Editing a nanobody against ZapA

The target is the cell division protein ZapA from Nitrososphaerota, possibly a single domain of it.

Target sequence: MIKEKIKVNNRSYDISLNEQTQMYAMKLRRLYQQSYSDMDSFDEVSSEISSTISNLLKHAASPEVREDDMDGVIQQILKMYEKSVKK

Starting nanobody, numbered sequentially like the target: QVQLVESGGGSVQAGGSLRLSCVASGDLSNIYAMGWFRQAPGKEREGVAALQTGDGSTYYADSVKGRFTVSLDNAKNTVYLQMNSLKPEDTALYYCAAGRVRGKLALLTILYAYWGQGTQVTVSA

Modelled complex:
Amino acid sequence: MIKEKIKVNNRSYDISLNEQTQMYAMKLRRLYQQSYSDMDSFDEVSSEISSTISNLLKHAASPEVREDDMDGVIQQILKMYEKSVKK
Amino acid sequence: QVQLVESGGGSVQAGGSLRLSCVASGDLSNIYAMGWFRQAPGKEREGVAALQTGDGSTYYADSVKGRFTVSLDNAKNTVYLQMNSLKPEDTALYYCAAGRVRGKLALLTILYAYWGQGTQVTVSA
């Protein structure tokens, strides 16, 4: 488990990366690639992206992420995830 | 492949206005959203304003609502950001982006595949 405190727009969030939240981060990366390669399923992929982001933020960040902070928090979580998987 | 070129950045006093332009070229057939993002020194890149190329729906960060307007000229493949009532806090490198994104997700940097090189906006007190 990886834990960090991050700051976005002068607000602090506690981030926890466990097996579940790493799964959501990995799924988000896969769905991103799929959105650009699979023209026929764009609406389904878009819906899955939205729910995956919701689950990632709900389970990995505390307190609840403000709408204006979502992008910044997701960017930080994905940076933490990428570091955790590199050799 | 999509290329994006921003222009219109510069220095202005607080309360002033600037208009940014972003010319898109290449294969735009599957681009569903275009948007403006910014990065201030020491901060993460953040969404500012975005629009859906199909229905023209627009989305704005709360910090810029009522001050900034995003628009698209389809004939020129150019997206604009009209920035009014500028504040020192708006100082940043502004990027144009294009991607396959819907709805409020259009303000999320991580979903965009194509990026310009940025244009600097500096707002002095």

Nothing here rests on binding measurements, as every structure and outcome is a prediction.

Q: What does L107N, in the binder's CDR3, do to the starting design?

A: Predicted affinity is much lower. Leucine and asparagine both only graze the target's Asp71, but nearby the binder's Lys104 loses its salt bridge to Glu67, and Thr109 loses its packing against Asp71 and its hydrogen bond to Gln75. The effect may be indirect, through the shape of the loop.

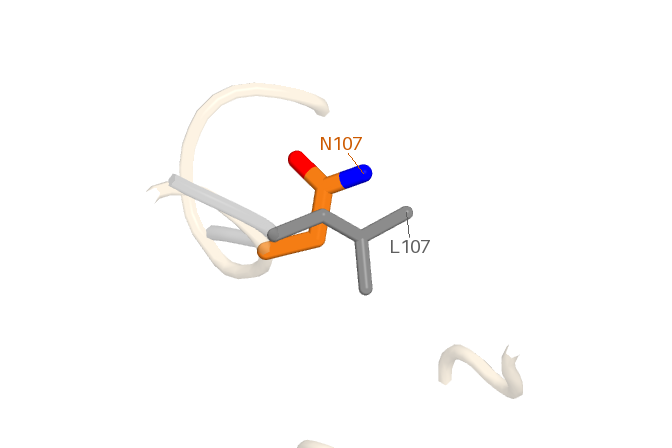
L107N, with the old side chain gray and the new one orange; target residues, blue in these close-ups, are too distant to appear here. Each close-up shows one of several predicted models, with close polar atoms joined by dashes; the discussion ignores those that don't recur across predictions.

Q: What if a CDR1 edit joins it, as N30R + L107N?

A: The pair underperforms badly in silico. The binder's Asn30 rests against the target's Met39, which Arg30 hardly reaches. The same CDR3 contacts disappear as before, and new packing of the binder's Tyr114 on the target's Tyr36 does not appear to compensate.

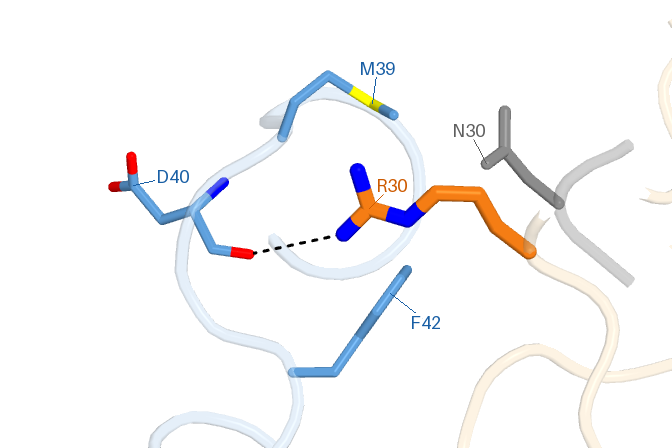
N30R near the target's Met39, Asp40 and Phe42.

Q: How does the next step, R100Y in CDR3, fare?

A: It is predicted to be very damaging. The binder's Arg100 lies against the target's Tyr36 and Phe42, hydrogen-bonds to the backbone of Ser35, and bonds to Tyr36 through its own backbone. With tyrosine the complex cannot be modelled reliably. A rigid ring may be a poor substitute for a flexible chain with a polar tip.

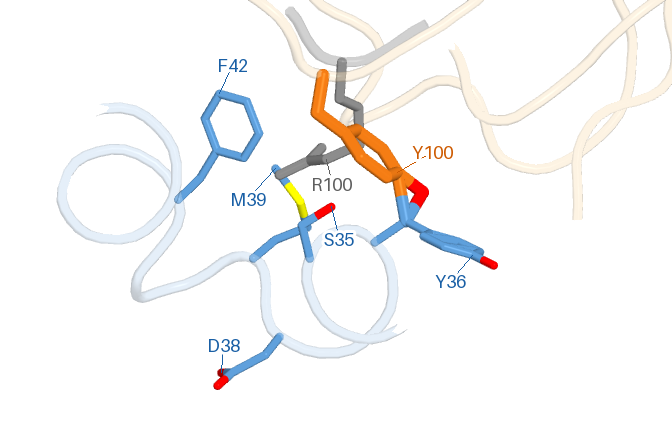
R100Y among the target's Ser35, Tyr36, Met39 and Phe42.

Q: What comes of Q52I + L108Y + I110V, spanning CDR2 and CDR3?

A: Computed binding goes up, and this becomes the running best. The binder's Leu108 meets only the target's Asp71, whereas the larger Tyr108 also reaches the hydrophobic Ile53 and Met70. Val110 keeps isoleucine's contacts with Ile74, Gln75 and Leu78, and position 52 has no lasting target contact either way. The binder's Asn30 also gains a hydrogen bond to the backbone of the target's Tyr36. The tyrosine is a plausible contributor, but this step cannot separate the edits.

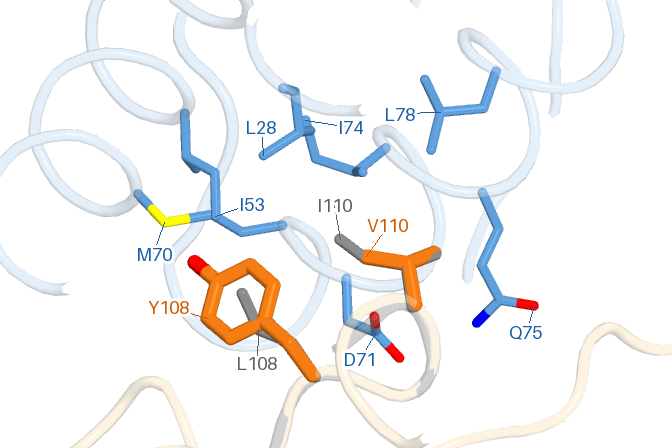
L108Y and I110V beside the target's Ile53, Met70, Asp71, Ile74, Gln75 and Leu78.

Q: With those edits carried forward, what does Y108D do?

A: Predicted affinity falls sharply, and no dependable placement of the binder emerges. Aspartate would remove the ring from the target's Ile53 and Met70 and put a negative charge beside Asp71, both likely penalties.

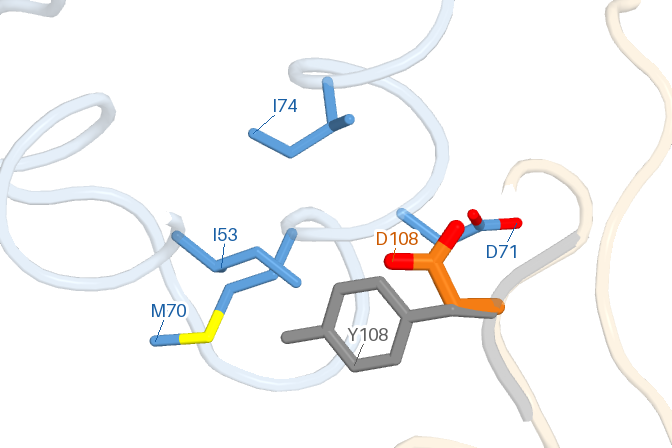
Y108D laid onto the earlier pose, with the target's Ile53, Met70, Asp71 and Ile74.

Q: What about R100V?

A: Computed binding goes down a long way. The binder's Val100 packs against the target's Ser35, Tyr36 and Phe42 and keeps the backbone bond to Tyr36. It cannot make arginine's side-chain hydrogen bond to Ser35, which suggests that nonpolar contact alone is not enough here.

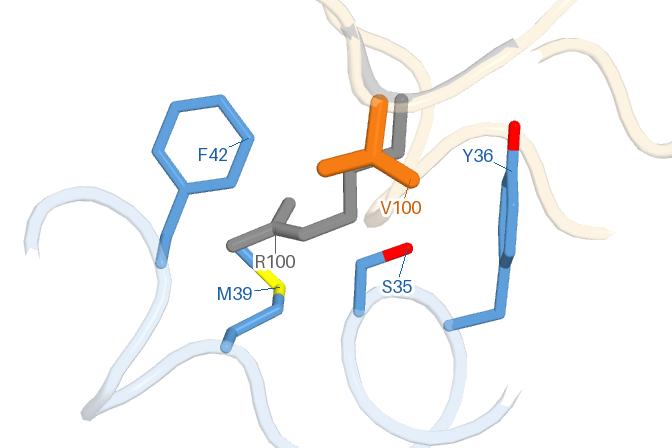
R100V with the target's Ser35, Tyr36, Met39 and Phe42.

Q: How does CDR3 respond to L105N + T109D + A113S?

A: The combination is predicted to be very harmful, and its bound position is uncertain. In the running best, Leu105 touches the target's Ile49, Thr109 hydrogen-bonds to Asp71 and Gln75, and Ala113 sits against Tyr36. The edits make nonpolar contacts polar and bring a like charge to Asp71, but none can be blamed individually.

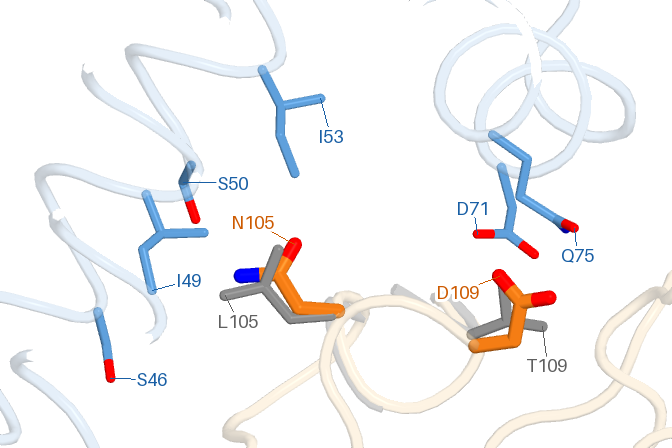
L105N and T109D laid onto the earlier pose, near the target's Ile49, Ser50, Asp71 and Gln75.

Q: What happens with Y108A?

A: It underperforms the running best by a wide margin in silico. The binder's Ala108 loses the target's Ile53 and Met70 and scarcely meets Asp71, although Leu105 now reaches Ile53. Because alanine adds no charge, this points to the value of the tyrosine's packing itself.

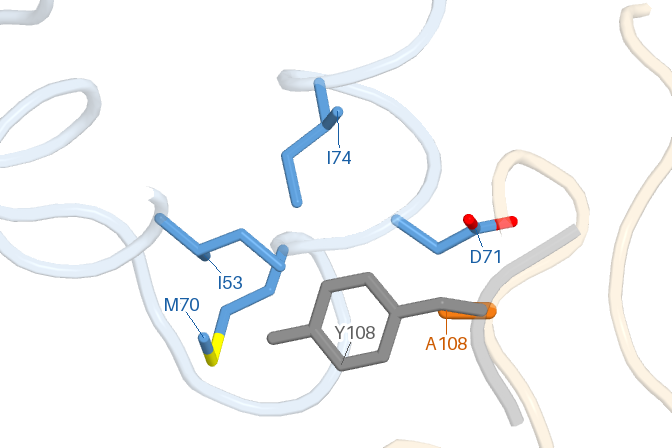
Y108A facing the target's Ile53, Met70, Asp71 and Ile74.

Q: What is the effect of Y32T in the binder's CDR1?

A: The edit is predicted to be advantageous and joins the running best. The smaller threonine rests against the target's Phe42, just as tyrosine does. The contacts do not explain the gain.

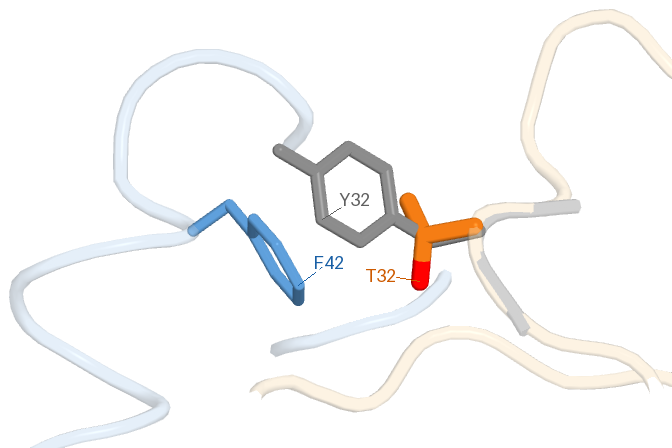
Y32T next to the target's Phe42.

Q: And A98V + G99L, at the start of CDR3?

A: Predicted affinity is far lower. The binder's Ala98 and Gly99 only brush the target's Tyr36, and with the larger residues there is no trustworthy model of the complex. Added bulk may crowd the loop's base, or the loop may need glycine's flexibility.

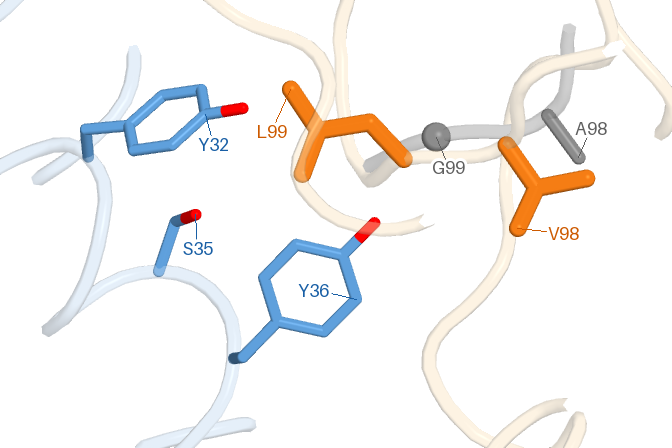
A98V and G99L near the target's Tyr32, Ser35 and Tyr36.

Q: Where does R100P + L107V lead?

A: Computed binding goes down. The binder's Pro100 still touches the target's Tyr36 and Phe42, but lacks arginine's hydrogen bonds to Ser35 and Tyr36. Val107, like leucine, only skims Asp71. The loss fits the other replacements of Arg100, though the share of each edit is unknown.

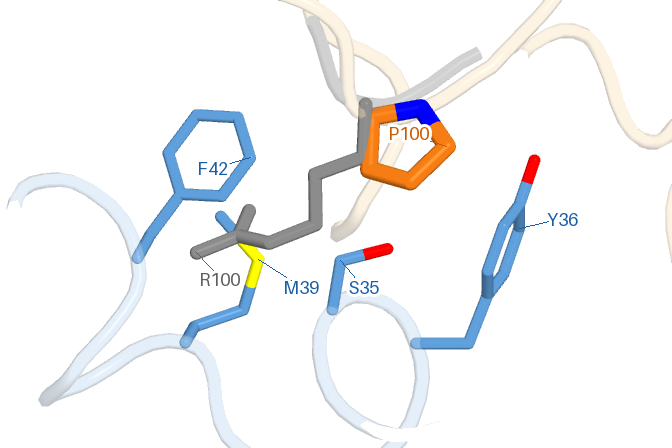
R100P beside the target's Ser35, Tyr36, Met39 and Phe42.

Q: What does shortening a CDR3 side chain with L111V do?

A: It is predicted to be strongly damaging. The binder's residue 111 keeps its backbone bond to the target's Tyr36, but trades contact with Ile49 for contact with the target's Tyr32. Leucine's extra reach toward Ile49 probably matters.

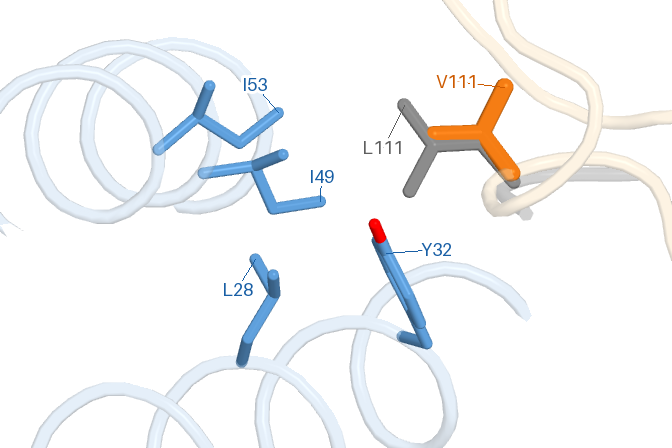
L111V among the target's Leu28, Tyr32, Ile49 and Ile53.

Q: How does N30R do on its own?

A: It is predicted to be tolerated, with about the same outcome as the running best, and is not kept. Asparagine and arginine both hydrogen-bond to the backbone of the target's Tyr36 and lean on Met39.

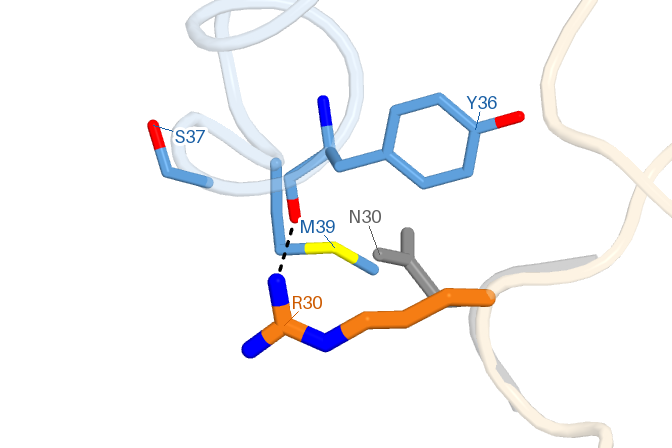
N30R with the target's Tyr36, Ser37 and Met39.

Q: What does N30R + L107N do on the current running best?

A: This time the pair outperforms in silico, and both edits are carried forward. Contacts at the edited positions are unchanged, but the binder's Arg102 gains a hydrogen bond to the backbone of the target's Asp43, and Leu105 extends to Ser46 and Ser50. Since N30R alone makes little difference, Asn107 seems to help in this setting, perhaps by adjusting the loop. The same pair is predicted to harm the starting design, so an edit's value can depend on the surrounding sequence.

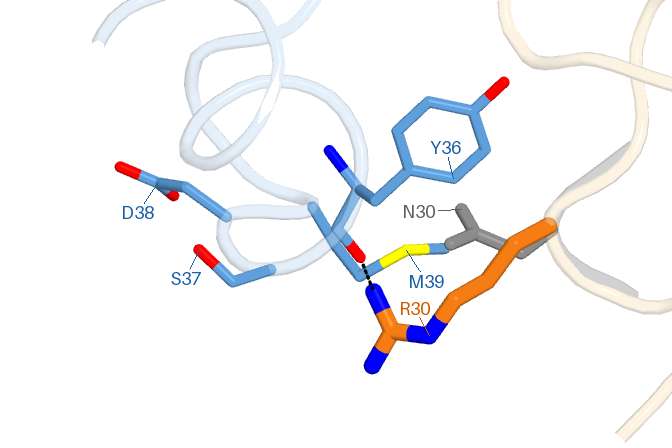
N30R beside the target's Tyr36, Ser37, Asp38 and Met39.

Q: What follows from K104N + V110Q in CDR3?

A: Computed binding drops steeply. The binder's Asn104 exchanges the salt bridge to the target's Glu67 for a hydrogen bond to Ser50. Polar Gln110 keeps Leu78 and meets the target's Tyr32, but leaves Ile74 and Gln75. The binder's Arg102 also loses its salt bridge to Asp43. Either edit, or both, could be responsible.

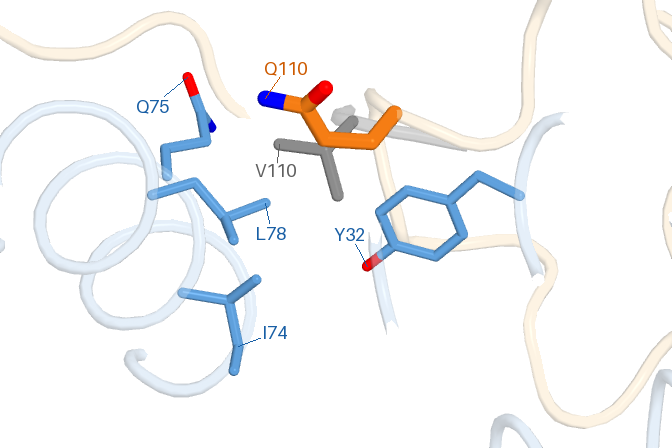
V110Q with the target's Tyr32, Ile74, Gln75 and Leu78.

Q: How does R102M + L105Y + Y112V, all in CDR3, compare?

A: It is predicted to be highly harmful, and the way it would dock is unresolved. Methionine cannot reproduce the salt bridge from the binder's Arg102 to the target's Asp43, or its hydrogen bond to Ser47. Tyrosine may crowd Leu105's place against Ser46, Ile49 and Ser50, while the binder's Tyr112 has little target contact to lose. These effects are not separated.

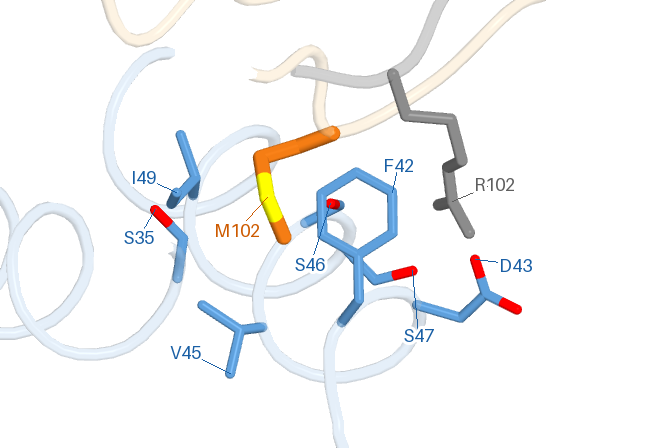
R102M laid onto the earlier pose, near the target's Phe42, Asp43, Ser46 and Ser47.

Q: What is the result of T32Y + A113D, in CDR1 and CDR3?

A: Predicted affinity is much lower. The binder's restored Tyr32 touches the target's Met39 instead of Phe42. Asp113 still hydrogen-bonds to the target's Tyr36, but through its side chain rather than its backbone, and the binder's Arg100 loses its own backbone bond to that residue. Undoing Y32T may account for some of the loss, so the aspartate's share is unclear.

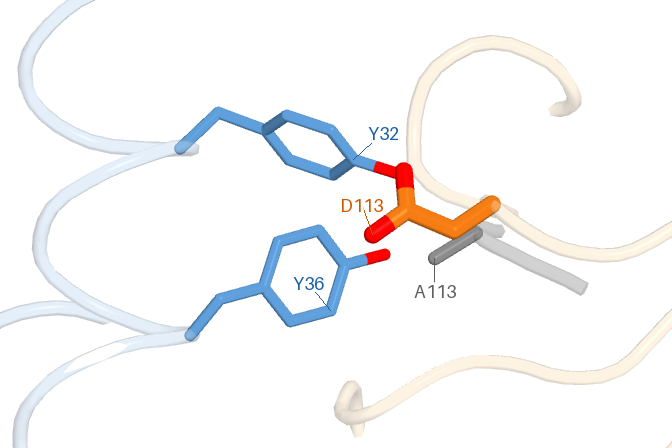
A113D near the target's Tyr32 and Tyr36.

The overall best design carries N30R + Y32T + Q52I + L107N + L108Y + I110V. It far outperforms the start in silico, and its interface is modelled with confidence.

Final sequence: QVQLVESGGGSVQAGGSLRLSCVASGDLSRITAMGWFRQAPGKEREGVAALITGDGSTYYADSVKGRFTVSLDNAKNTVYLQMNSLKPEDTALYYCAAGRVRGKLANYTVLYAYWGQGTQVTVSA

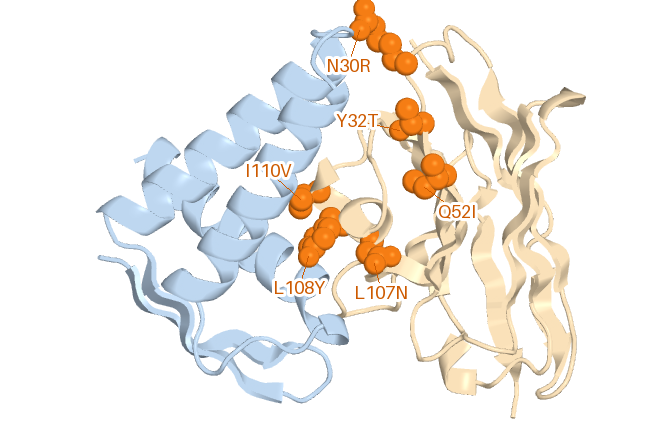
The final complex, with the target pale blue, the binder pale orange and the changed side chains as orange spheres.

The predictions favor a binder whose CDR3 covers the hydrophobic patches on the target's helices. That means a large aromatic residue at 108 against Ile53, Met70 and Ile74, leucine at 111 reaching Ile49, and probably nonpolar residues at 105 and 110, the latter against Ile74 and Leu78.

Around these, the predictions favor polar partners: Arg100 for the target's Ser35 backbone and, on less direct evidence, Arg102 for Asp43, Lys104 for Glu67 and Thr109 for Asp71 and Gln75. The target's Tyr36 takes backbone hydrogen bonds from binder positions 100, 111 and 113. In CDR1, threonine is preferred to tyrosine at 32, beside the target's Phe42. The unedited framework adds polar contacts from Glu44 to the target's Gln76 and Lys79, and from Arg45 to Gln75.

The predictions argue against replacing the binder's Arg100, shrinking 108 or 111, placing acidic side chains near the target's Asp71, and enlarging 98 and 99 together. Position 107 barely meets the target, and its predicted effect depends on the rest of the binder.